# A minibinder against the GcrA cell cycle regulator

The starting design is a 79-residue minibinder that sits against GcrA from Rhizobium meliloti, mainly through helices 1 and 4. All structures and outcomes here are computed predictions rather than measurements, and real binding may differ.

Target: MRDRKPDTVIIPPHKYDLERLPFAKRLLELRPGECIWPINDGSPFLFCAAKTAGKYCQHHQSRAVAVQRIAKREK

Starting binder: SKKEAVKAFIDKAEELAENGMISKKIVEEFKENDPKDPSELKKVLEKAVEKHPVKDPIKRKTLAAMKDQLDVMIAAEES

Predicted complex (target, then binder):
Amino acid sequence: MRDRKPDTVIIPPHKYDLERLPFAKRLLELRPGECIWPINDGSPFLFCAAKTAGKYCQHHQSRAVAVQRIAKREK
Amino acid sequence: SKKEAVKAFIDKAEELAENGMISKKIVEEFKENDPKDPSELKKVLEKAVEKHPVKDPIKRKTLAAMKDQLDVMIAAEES
């Protein structure tokens, strides 16, 4: 059963990304310790930039796990 | 300068790869091809994406963002 699978798996939109827009940074503006989640689809692409000890802030870390689970279920 | 722009972009790509946002194979292609300006960088990136396809949607969006950034850099040099 291969119906309903999109040509590509996309990241579902989320209200939080809209809330991050005033603080967002472009790719080359990001620094270590800032969340590297792409929060829009361009142009230009913008990134969350919230402070974190890892690669993503807590919200985007949870979204990364959820996106991975969705991709695996659609195999 | 074009050289400084290329270096800044590749340095960012290395950081992205270290954080798992893109495949390290993409960075290897940049270093092996030694692109001299953003236009050459874009060509290398496009070939690298075809050579090393990924299905991870976060990585795919990150690669799209890299391509868009290069388009911005190319346009800025032409103005």
């Amino acid at each position: 059963m291969r119906d309903r699978k999109p040509d590509t798996v996309i990241i579902p939109p989320h209200k939080y990304d809209l809330e991050r827009l005033p603080f967002a940074k472009r790719l080359l503006e990001l620094r270590p310790g800032e969340c590297i989640w792409p929060i829009n689809d361009g142009s230009p692409f913008l990134f969350c930039a919230a402070k974190t000890a890892g690669k993503y802030c807590q919200h985007h870390q949870s979204r990364a796990v959820a996106v991975q689970r969705i991709a695996k279920r659609e195999k | 300068s074009k050289k400084e722009a290329v270096k800044a972009f590749i340095d960012k790509a290395e950081e992205l790869a270290e954080n798992g946002m893109i495949s390290k194979k993409i960075v290897e292609e940049f270093k092996e091809n030694d692109p001299k300006d953003p236009s050459e960088l874009k060509k290398v990136l496009e070939k690298a994406v075809e050579k090393h396809p990924v299905k991870d949607p976060i990585k795919r969006k990150t690669l799209a963002a890299m391509k868009d950034q290069l388009d911005v850099m190319i346009a800025a040099e032409e103005s």

On binder helix 1, K12 and L16 meet the patch around target L27, while binder N19 and the loop residue M21 cover target I36. On helix 4, P57 and I58 lie against target V67, K61 forms a salt bridge with target D41, and binder A64, A65 and D68 surround target F45. Substitutions always refer to the binder, and each mutant is built on the baseline, the best design so far.

## Helix 1 and the adjoining loop

With A8K and M21Q, the binder is predicted to hold the target more firmly. Q21 keeps methionine's packing against target I36 and Y56 and adds hydrogen bonds to the I36 backbone and to Y56. Binder K8 rests on target L28, which alanine only grazes. Either the amide's polar contacts or lysine's longer reach could account for the gain. This mutant becomes the baseline.

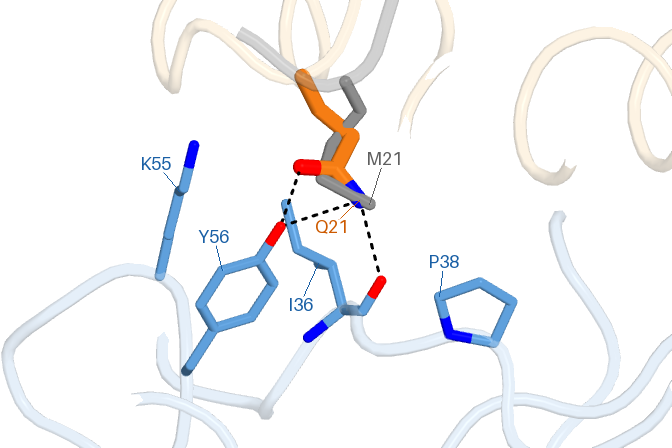
M21Q, with the old side chain in gray, the new one in orange, and target I36, P38, K55 and Y56 in blue. Each close-up shows one of several predicted models, with close polar atoms joined by dashes; some don't hold up in repeat predictions, and the text doesn't count them.

Adding K12E and Q21A should make the modelled binding weaker. E12 still touches target L28 but loses target L27 and the hydrogen bond to the L30 backbone. A21 retains packing on target I36 but has no side-chain hydrogen bonds and no contact with target Y56. Both losses plausibly contribute, and neither substitution is kept.

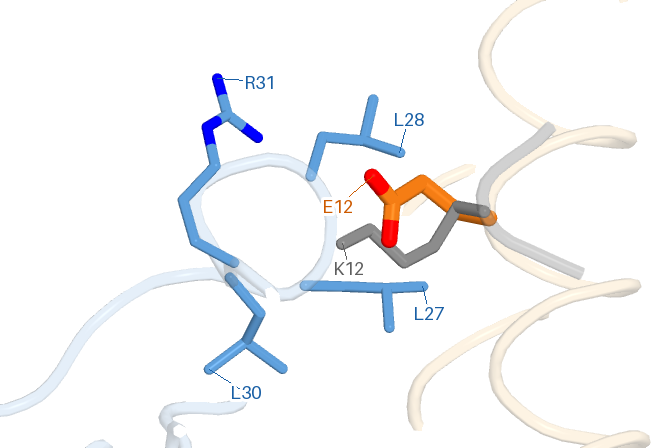
K12E beside target L27, L28, L30 and R31.

## Along helices 1 and 4

What F9L and D68E produce is essentially unaltered predicted binding. L9 settles against target L28, which phenylalanine only brushes. E68 exchanges a hydrogen bond to target S43 for one to the target F45 backbone, and also touches neighbouring P44. These gains may be offset by losses elsewhere, including binder K8's contact with target L28. The baseline stays.

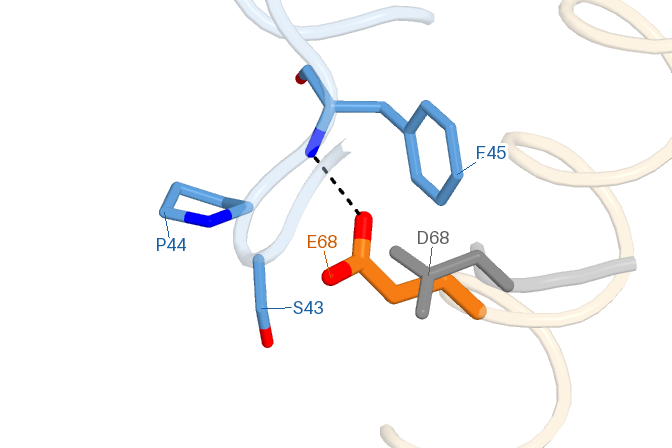
D68E beside target S43, P44 and F45.

Following K8R, K12E and E15L, the complex shows severely impaired predicted binding. In the baseline, K8 and K12 lie over target L28, while binder E15 has no stable partner. The mutant cannot be placed reliably on the target, so there are no new contacts to explain the drop. It is discarded.

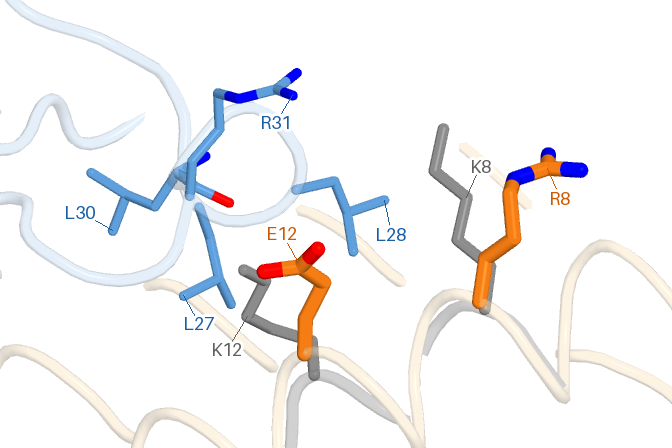
K12E and K8R with target L27, L28, L30 and R31.

The combination of E15D, L16F and V72E is predicted to enhance affinity. Where L16 only skims target L27 and I36, F16 packs against target L27, L30, I36 and F47, suggesting that the larger ring fills this hydrophobic patch better. E72 forms a salt bridge with target R26, where valine has no lasting contact. Binder position 15 stays off the interface. The individual contributions are unresolved, and all three substitutions enter the baseline.

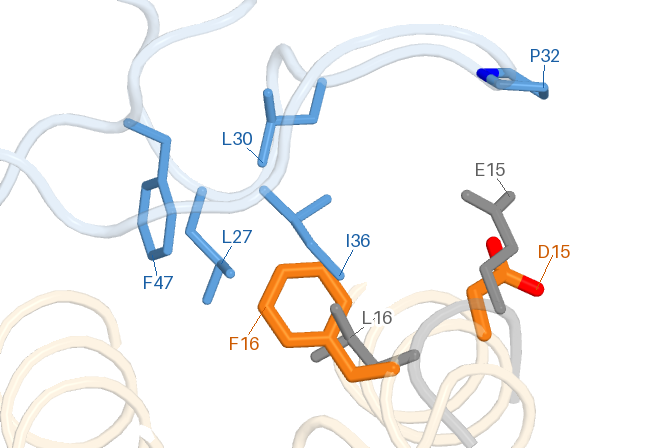
L16F and E15D with target L27, L30, P32, I36 and F47.

## The start of helix 4 and the interface margins

With N19A, E32K and I58L, the binder is expected to hold the target less firmly. L58 keeps target I11 and W37 but trades target A64 and V67 for P38, so moving the side chain's branch point may spoil its fit against the target helix. A19 loses target I36 while keeping its backbone hydrogen bond to target K55. Binder position 32 makes no steady contact in either form. The mutant is dropped.

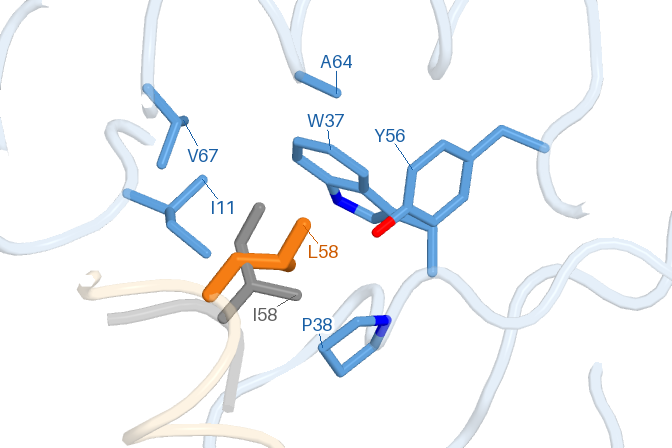
I58L among target I11, W37, P38, Y56, A64 and V67.

Adding K2P and A5T should make little difference to predicted binding. Both lie early in helix 1, and neither engages the target before or after. Binder N19 slips off target I36 without evident cost. The baseline is unchanged.

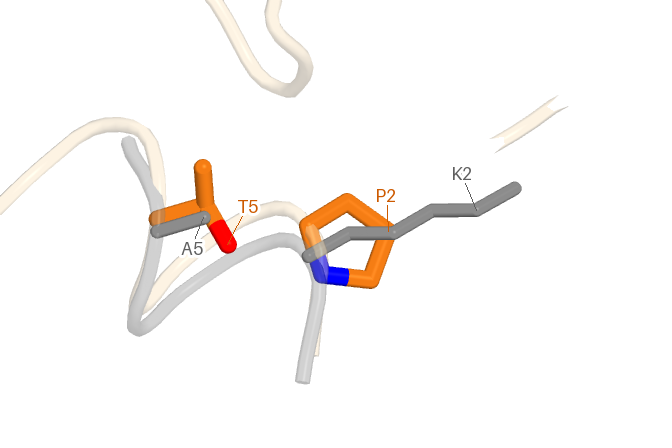
K2P and A5T, with no target residue near enough to draw.

What Q21W, K55W and M66L produce is far weaker predicted binding. W21 lies against target L30, I36 and K55, but gives up glutamine's hydrogen bonds to target I36 and Y56. Binder W55 gains target P6, and binder L66 makes fuller contact with target L27. Meanwhile, binder K8, K12 and F16 lose target L28, L27 and F47, respectively. The added bulk may displace helix 1, though no single substitution can be blamed. None is kept.

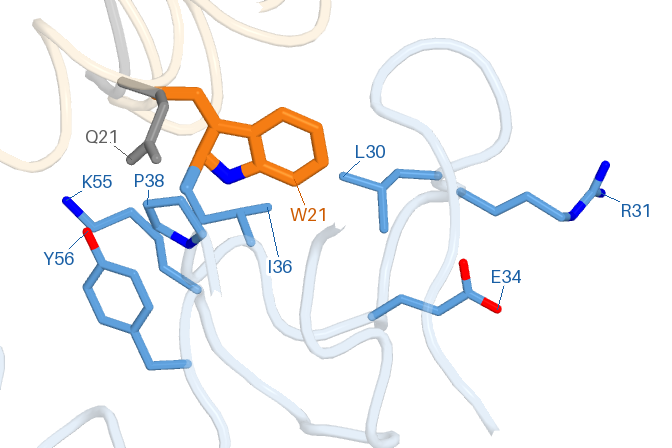
Q21W with target L30, I36, K55, Y56 and their neighbours.

## The target's leucine patch and W37 surface

Following K2P and K12V, the modelled complex shows roughly unchanged binding. V12 preserves lysine's packing on target L27 and L28 but cannot hydrogen-bond to the target L30 backbone. With binder P2 still away from the target, this suggests that packing matters more than that hydrogen bond at position 12. The baseline retains both lysines.

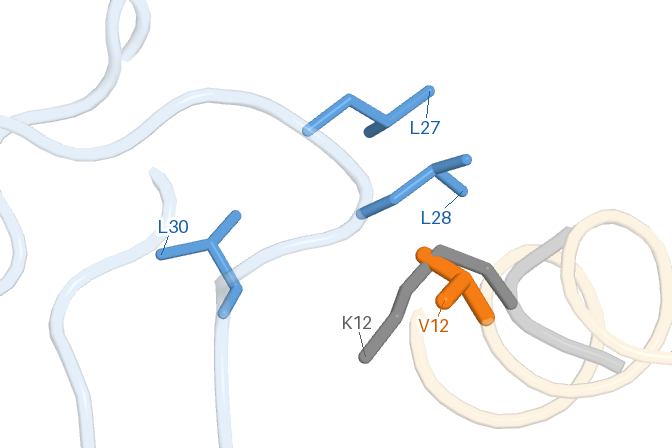
K12V beside target L27, L28 and L30.

The mutant carrying A5T, K12V and I58L is computed to have reduced affinity. T5 has no stable contact, and V12 again covers target L27 and L28. L58 gains target P38 and loses V67, this time retaining target A64. Binder N19 and Q21 also lose hydrogen bonds, to target K55 and I36 respectively. Since A5T and K12V are tolerated in earlier mutants, I58L is the likeliest cause. The baseline stands.

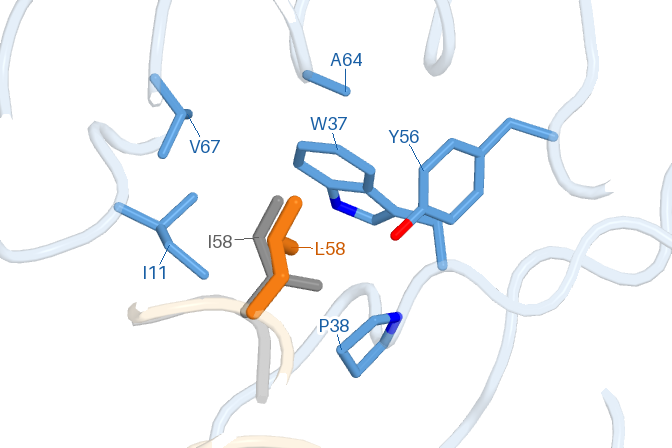
I58L with target I11, W37, P38, Y56, A64 and V67.

With N19A and I58L, the binder is predicted to grip the target less firmly. A19 now scarcely reaches target I36 and K55. L58 picks up target P38 and Y56 but once more lets go of V67, which suggests that the extra neighbours do not replace that contact. Neither substitution is carried forward.

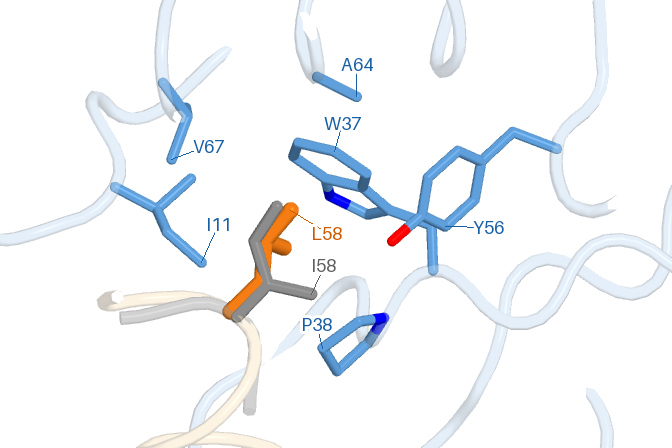
I58L surrounded by target I11, W37, P38, Y56, A64 and V67.

Adding V54T and R60K should leave computed binding about the same. K60 makes a hydrogen bond to target T8, where the baseline's arginine has no persistent partner, and binder position 54 remains out of contact. A peripheral hydrogen bond may gain little over bonding to water. The baseline stays.

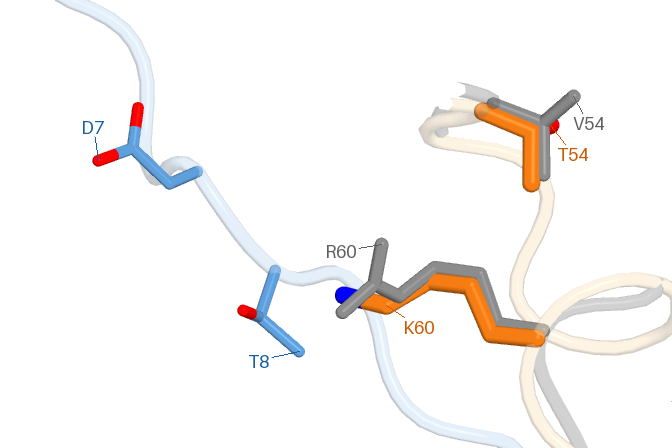
R60K and V54T with target D7 and T8.

## Around target L27, I36 and F47

What F9R and K12L produce is much weaker modelled binding. R9 leans on target L28, which phenylalanine hardly touches. L12 keeps target L28 but loses L27 and the hydrogen bond to L30. Binder F16 also loses target F47, and binder Q21 its hydrogen bond to target Y56. Leucine may fit less well than valine at position 12, or a charge at position 9 may disturb how helix 1 sits. Both are discarded.

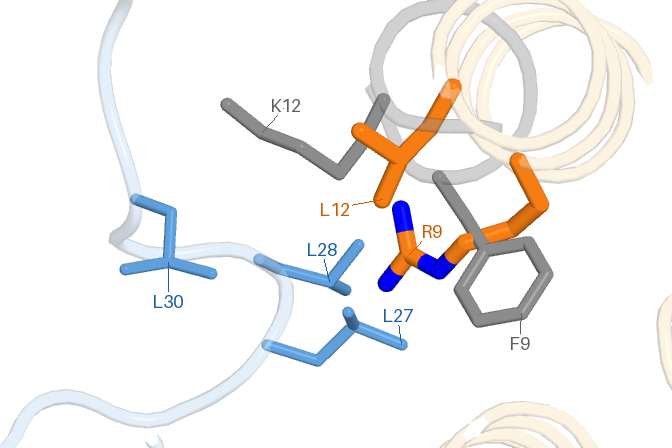
K12L and F9R beside target L27, L28 and L30.

Following K12V, N19A and V54T, predicted binding is essentially unchanged. V12 holds target L27 and L28, and binder T54 stays clear of the target. A19 loses target I36 but keeps the hydrogen bond to target K55, which needs only the binder's backbone. Tolerance of N19A here strengthens the inference against I58L in the mutants that combine them. The baseline is retained.

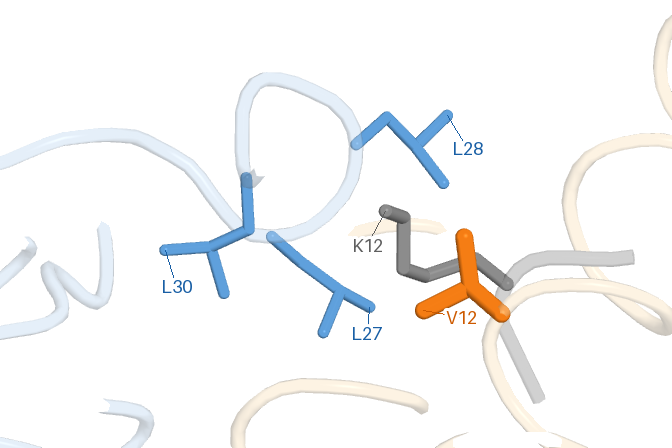
K12V with target L27, L28 and L30.

The pairing of F16H and Q21L is predicted to reduce affinity sharply. The smaller, more polar H16 keeps target L27 and L30 and hydrogen-bonds to the L27 backbone, but loses target I36 and F47. L21 touches only target I36 and lacks glutamine's hydrogen bonds. This seems to put polarity where the target offers hydrophobic packing while removing it where polar partners are available. The mutant is dropped.

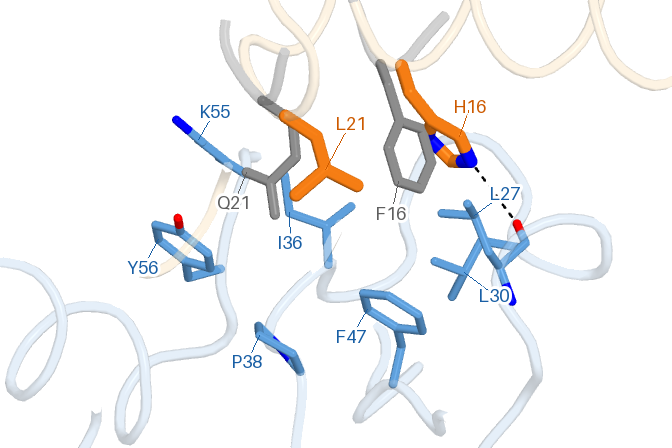
F16H and Q21L among target L27, L30, I36, P38, F47, K55 and Y56.

With K12R, P57R and A65V, the binder is expected to hold the target far less firmly. In the baseline, K12 covers target L27 and L28, binder P57 nestles against target V9, I10, I11 and V67, and binder A65 meets target F45 and F47. Larger side chains might crowd these sites, but the mutant has no dependable pose, so contacts cannot confirm this. It is not kept.

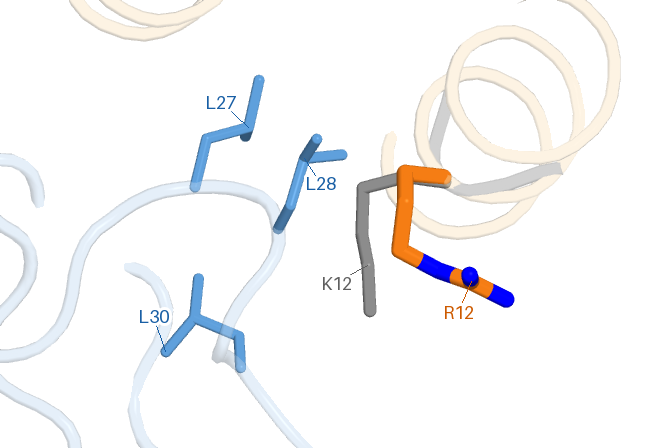
K12R laid onto the baseline's pose, beside target L27, L28 and L30.

## The whole interface

The best design carries A8K, E15D, L16F, M21Q and V72E. It is predicted to bind far better than the start, with a confidently modelled interface.

Final binder: SKKEAVKKFIDKAEDFAENGQISKKIVEEFKENDPKDPSELKKVLEKAVEKHPVKDPIKRKTLAAMKDQLDEMIAAEES

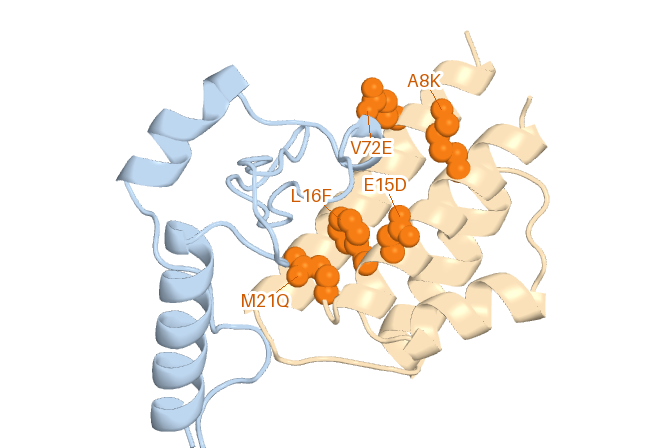
The final complex, with the target in pale blue, the binder in pale orange and side chains that differ from the start as orange spheres.

The predictions favor hydrophobic coverage flanked by well-placed polar groups. Around helix 1, that means phenylalanine at 16 spanning target L27, L30, I36 and F47, lysine or valine at 12 covering target L27 and L28, and glutamine at 21 hydrogen-bonding to target Y56 and the I36 backbone. On helix 4, the favored design has P57 and I58 against target V67, alanines at 64 and 65 against target F45, lysine at 61 pairing with target D41, and glutamate at 72 pairing with target R26.

Because the substitutions come in groups, preferences at single positions remain inferences. With that limit, the predictions argue against leucine at 58, histidine at 16, losing the amide at 21, and changes that pull position 12 off target L27. Added bulk at 57 and 65 is also suspect, and extra peripheral contacts appear not to compensate for disturbed packing at the centre.